Researcher: The target is a large polyvalent protein associated domain-containing protein from Tannerella, possibly just one domain of it: MKDLDVERALRRYAEDLVSRYPWLTIRFEYSEKRSVYLVSYSPAQKINENESFIRESMAFEDRMNDIYDDDAPLFCDDEELFKLSPEAEVIRHRPGRIRPPKPKRVRPAEVAQPMEA

The starting antibody Fv is: VH: EVQLLESGGGLVQPGGSLRLSCAASGFSFSHRAMSWVRQAPGKGLEWVSSIRLDNDITYYADSVKGRFTISRDNSKNTLYLQMNSLRAEDTAVYYCARTRLYAPRSAGEMDVWGQGTTVTVSS VL: QAVLTQPASLSASPGASASLTCTLRSGINVGLNAIYWYQQKPGSPPQYLLRYKSDSYKQQGSGVPSRFSGSKDASANAGILLISGLQSEDEADYYCMISQNYIVVFGGGTKLTVL

How does it sit?

Modeller: All structures and binding outcomes here are computed, not measured. H: and L: mark the binder's heavy and light chains, target residues have no prefix, and numbering runs sequentially along each chain.

CDR-H3 supplies most of the contact. H:R100 rests against N65, H:Y102 lies on E61 and hydrogen-bonds to D62, H:A103 meets F75, and H:P104 touches D77. Salt bridges join H:R105 to D77 and, from CDR-H1, H:R32 to D70.

Researcher: What does H:Y102D do?

Modeller: Predicted affinity decreases. The ring's packing and its hydrogen bond to D62 disappear, the aspartate only grazes M58 and E61, and the pose shifts. A negative charge is probably unwelcome beside E61 and D62. The starting design remains the parent, meaning the best design so far.

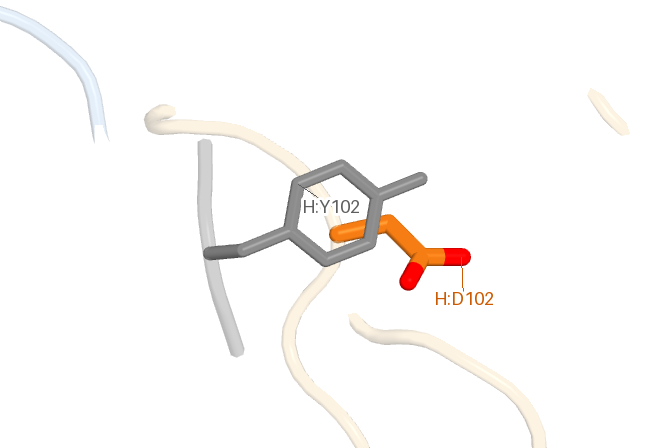
H:Y102D, with the old side chain gray and the new one orange; target residues, blue in close-ups, are too distant to appear here. Throughout, dashed lines are the polar contacts of just the one model drawn; the text counts only contacts that most of the models share.

Researcher: And H:D54G+L:L32W?

Modeller: The pair is predicted to weaken binding. In the parent, H:D54 in CDR-H2 brushes R34, while L:L32 in CDR-L1 has no consistent contact. The variant cannot be placed reliably, so contacts do not explain the loss.

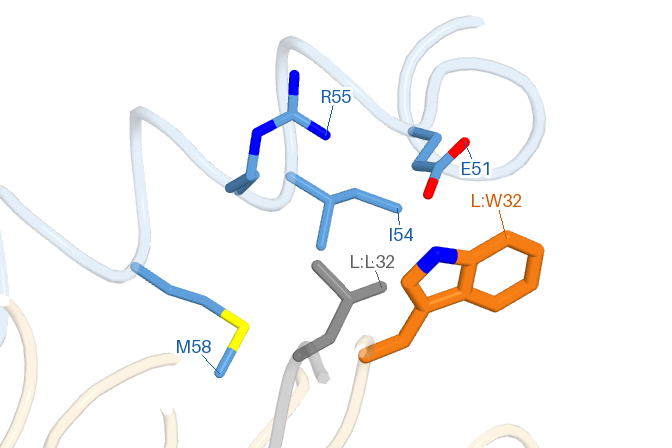
L:L32W with target residues E51, I54, R55 and M58.

Researcher: What about H:D56K+L:G31K?

Modeller: The modelled interaction gets much weaker. Neither original residue, in CDR-H2 and CDR-L1 respectively, steadily touches the target, and the variant's pose is uncertain. The cause is unclear, but an acidic target evidently does not reward every addition of positive charge.

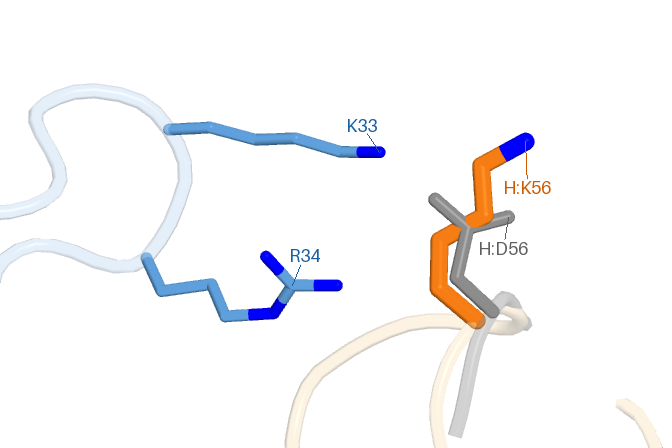
H:D56K, overlaid on the parent's pose, with target residues K33 and R34.

Researcher: How does H:I57W fare?

Modeller: Its predicted effect is negative. This CDR-H2 isoleucine only skims L81, whereas tryptophan covers E80 and L81 and hydrogen-bonds to the E80 backbone. Those gains do not explain the result: more contact need not mean a better design.

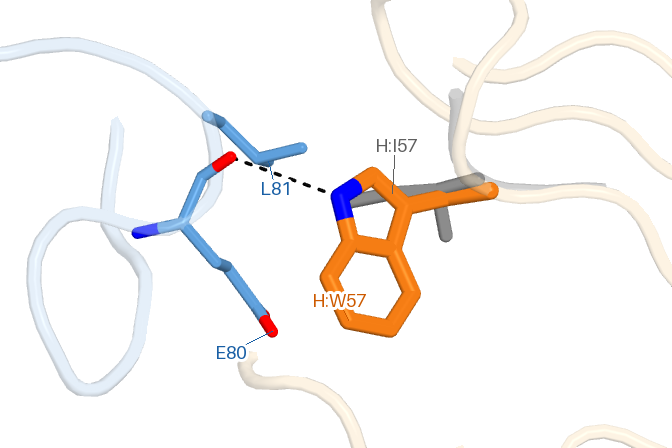
H:I57W with target residues E80 and L81.

Researcher: And H:H31A+H:R105M?

Modeller: This is predicted to be deleterious, and no dependable pose emerges. H:H31 only grazes D70 in the parent, but H:R105 forms a salt bridge with D77 that methionine cannot make. Neither substitution is isolated, so the cause stays open.

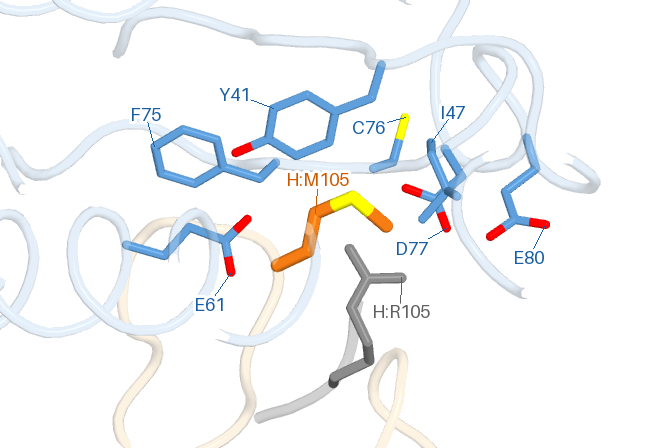
H:R105M, overlaid on the parent's pose, with target residues including Y41, F75 and D77.

Researcher: What happens with H:R52Y?

Modeller: Predicted affinity increases, and this becomes the parent. The CDR-H2 arginine has no stable partner, while tyrosine settles against L74 and L81. An aromatic ring plausibly suits these leucines better than a charged group does.

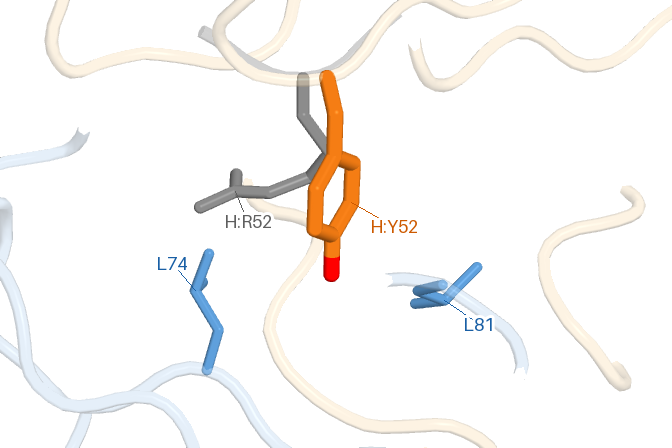
H:R52Y with target residues L74 and L81.

Researcher: And L:K53F, in CDR-L2?

Modeller: It is predicted to strengthen binding and is carried forward. Lysine's salt bridge with D62 gives way to a ring lying against the target's helical residues E51, I54, R55 and M58. Burying that nonpolar surface probably outweighs the lost charge pair. The pose also shifts, and H:R32 gains a salt bridge with D69.

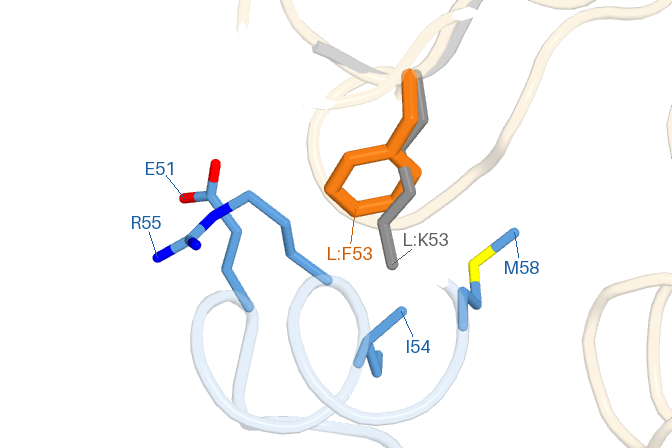
L:K53F with target residues E51, I54, R55 and M58.

Researcher: What of H:S28T+H:Y102S?

Modeller: The modelled interaction gets stronger, so both enter the parent. In CDR-H1, H:S28 hydrogen-bonds to D70; threonine makes a backbone hydrogen bond there and adds packing. H:Y102 by now only brushes L81, whereas the smaller serine hydrogen-bonds to E61. Either substitution, or both, could be responsible.

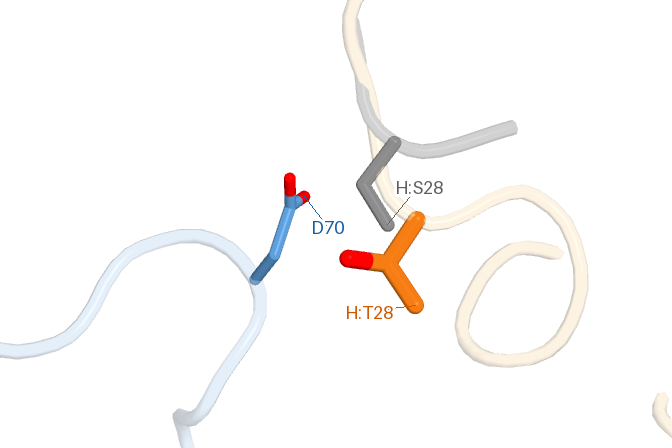
H:S28T with target residue D70.

Researcher: How about H:I57N+H:S102Y?

Modeller: The pair is predicted to be neutral, and the parent stands. Asparagine sits closer against L81 than isoleucine does. Tyrosine trades serine's hydrogen bond to E61 for one to D62 and lies along M58, E61 and D62. However, the pose shifts and H:A103 loses its backbone hydrogen bond with F75, so gains and losses may cancel.

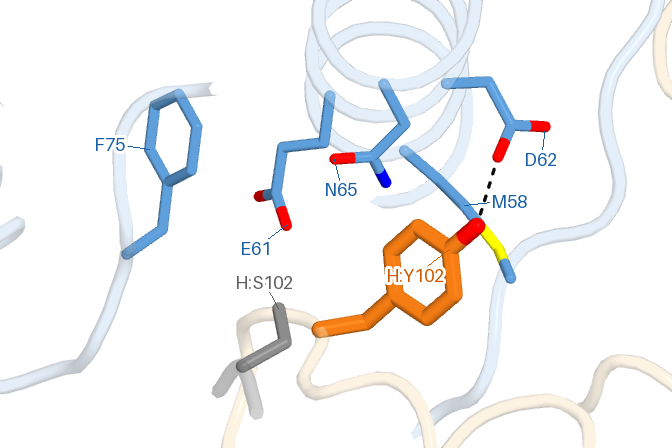
H:S102Y with target residues M58, E61, D62, N65 and F75.

Researcher: And H:F27R+L:Y102L?

Modeller: Predicted affinity decreases sharply. L:Y102, in CDR-L3, rests on E80 and L81 and hydrogen-bonds to E80, while H:F27 just reaches D70. Neither replacement holds a contact, the pose moves, and H:T28 leaves D70. Losing the tyrosine may matter, but so may disturbing CDR-H1, whose shape the phenylalanine could support.

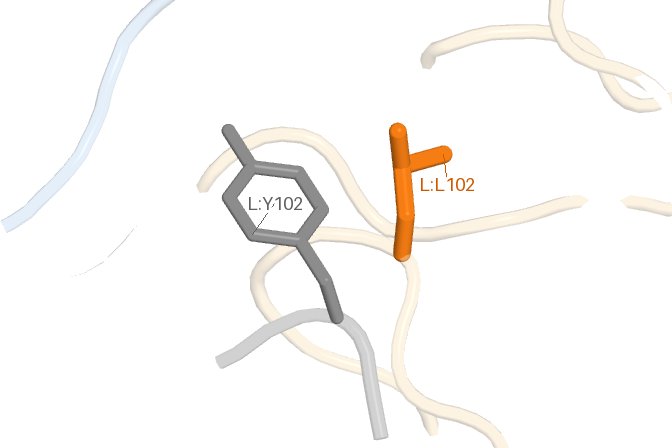
L:Y102L, with no target residue near enough to draw.

Researcher: What does L:F53L do?

Modeller: Predicted affinity is about unchanged, so phenylalanine stays. Leucine keeps I54 and R55 but gives up E51 and M58, suggesting that a nonpolar side chain suffices here without being aromatic.

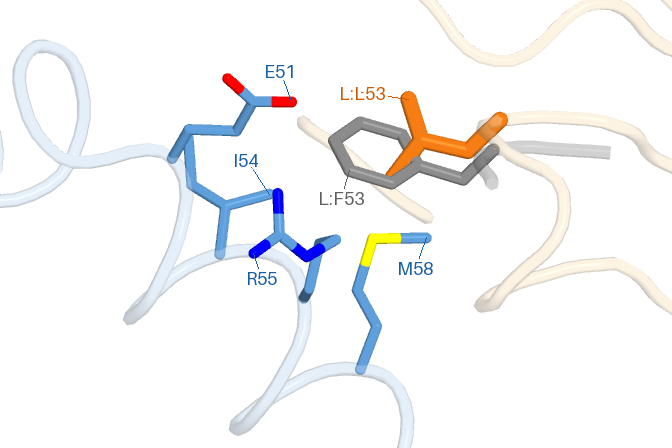
L:F53L with target residues E51, I54, R55 and M58.

Researcher: And H:I57N+L:Y57A?

Modeller: The predicted effect is positive, making this the parent. H:N57 again turns a glancing touch on L81 into packing. In CDR-L2, L:Y57 lies on M58, A59 and D62, hydrogen-bonding to D62 and the M58 backbone; alanine simply nestles against R55 and M58. L:A34 and L:R51 now reach M58 too, so removing bulk may let the light chain fit closer, though neither substitution appears alone.

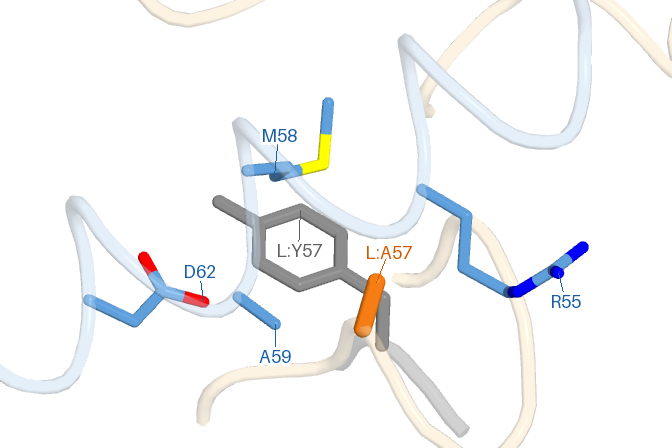
L:Y57A with target residues R55, M58, A59 and D62.

Researcher: How does H:R105A fare?

Modeller: It is predicted to be neutral and is not kept. Arginine lies along I54 and M58, hydrogen-bonds to S57 and pairs with D77; alanine offers only a backbone hydrogen bond to D77. The long side chain seems dispensable in this parent, perhaps because contacts elsewhere compensate.

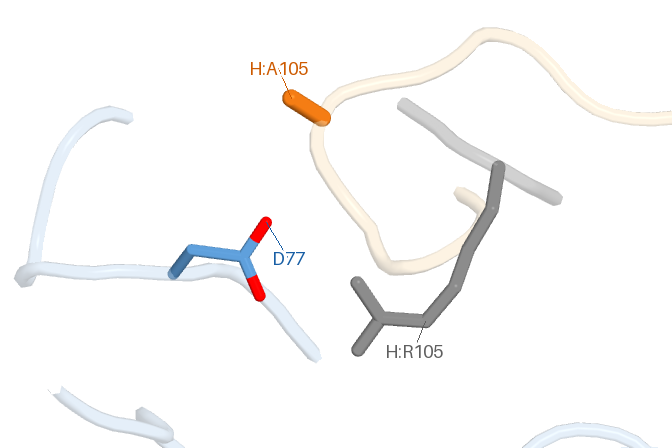
H:R105A with target residue D77.

Researcher: What about H:R32N?

Modeller: The modelled interaction is about as strong, and the parent is retained. Salt bridges with D69 and D70 dwindle to a faint touch on D70. H:R100 switches its salt bridge from D62 to D70, possibly covering the loss.

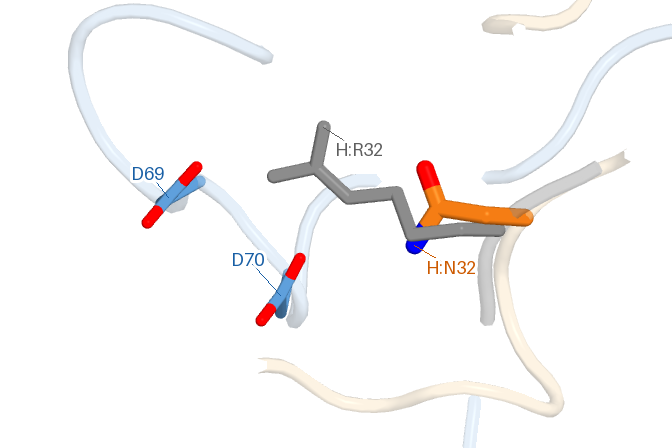
H:R32N with target residues D69 and D70.

Researcher: And H:A103V?

Modeller: Predicted affinity holds level, so alanine stays. Both residues make a backbone-to-backbone hydrogen bond with F75, in a target strand, and touch C76. Valine also leans on Y41, F75 and D77, without evident benefit.

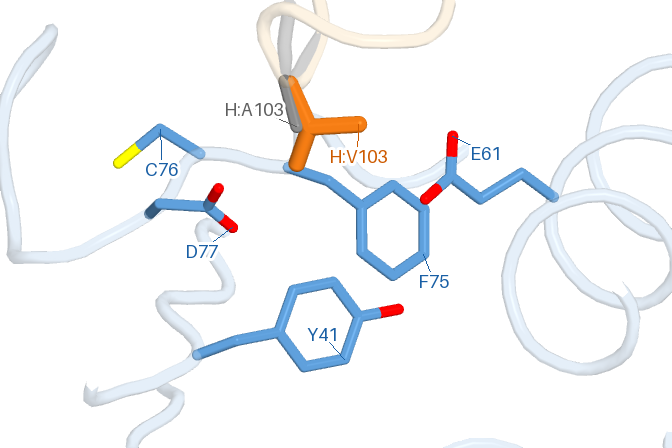
H:A103V with target residues Y41, E61, F75, C76 and D77.

Researcher: What happens with L:K58H?

Modeller: The predicted effect is negligible, and it is not adopted. Either side chain at this CDR-L2 position scarcely reaches D62, which probably explains the indifference.

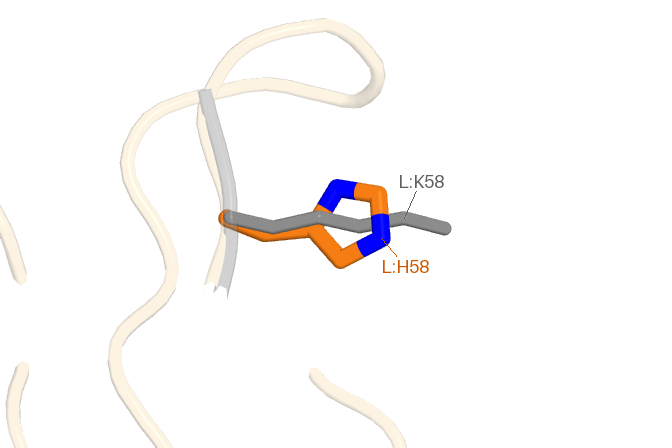
L:K58H, with no target residue near enough to draw.

Researcher: And H:S102V?

Modeller: This is predicted to leave binding much the same, so serine remains. Valine gives up the hydrogen bond to E61, meets L74 and takes over the backbone hydrogen bond with F75 from H:A103, apparently an even exchange.

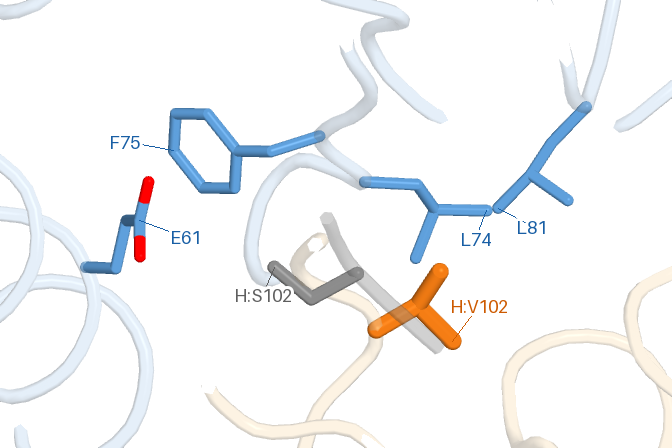
H:S102V with target residues E61, L74, F75 and L81.

Researcher: Which design ranks best overall?

Modeller: The one carrying H:S28T+H:R52Y+H:I57N+H:Y102S+L:K53F+L:Y57A. Its predicted binding is far stronger than the starting design's, and its interface is modelled with confidence.

Its sequence is: VH: EVQLLESGGGLVQPGGSLRLSCAASGFTFSHRAMSWVRQAPGKGLEWVSSIYLDNDNTYYADSVKGRFTISRDNSKNTLYLQMNSLRAEDTAVYYCARTRLSAPRSAGEMDVWGQGTTVTVSS VL: QAVLTQPASLSASPGASASLTCTLRSGINVGLNAIYWYQQKPGSPPQYLLRYFSDSAKQQGSGVPSRFSGSKDASANAGILLISGLQSEDEADYYCMISQNYIVVFGGGTKLTVL

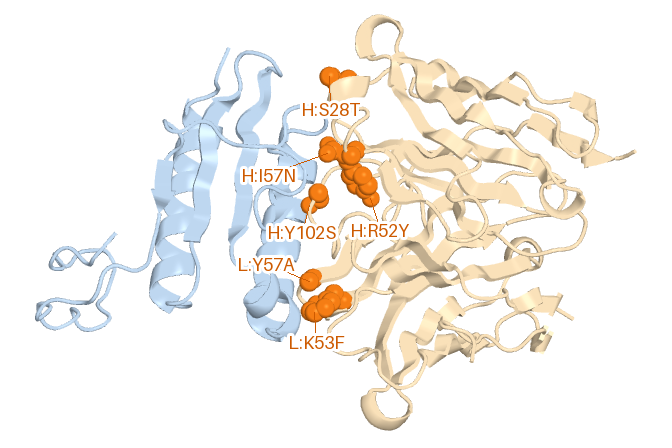
The whole final complex, with the target pale blue, the binder pale orange and side chains that differ from the start as orange spheres.

Researcher: So what does this target want from a binder?

Modeller: The predictions favor covering two nonpolar patches. Around L74, L81 and F82, that means an aromatic H:Y52, accompanied by H:L53, H:N57, H:L101 and L:Y102. On the helix bearing I54 and M58, it means phenylalanine or leucine at L:53, and possibly a small residue at L:57.

Between the patches, CDR-H3 pairs its backbone with F75, with serine or valine at H:102 and alanine or valine at H:103. H:T28 meets D70, and arginines face the target's acidic residues, although H:R32 and H:R105 are individually replaceable.

The predictions disfavor aspartate at H:102 and tryptophan at H:57. They also argue against H:D54G+L:L32W and H:H31A+H:R105M, and most strongly against H:D56K+L:G31K and H:F27R+L:Y102L, each judged only as a pair.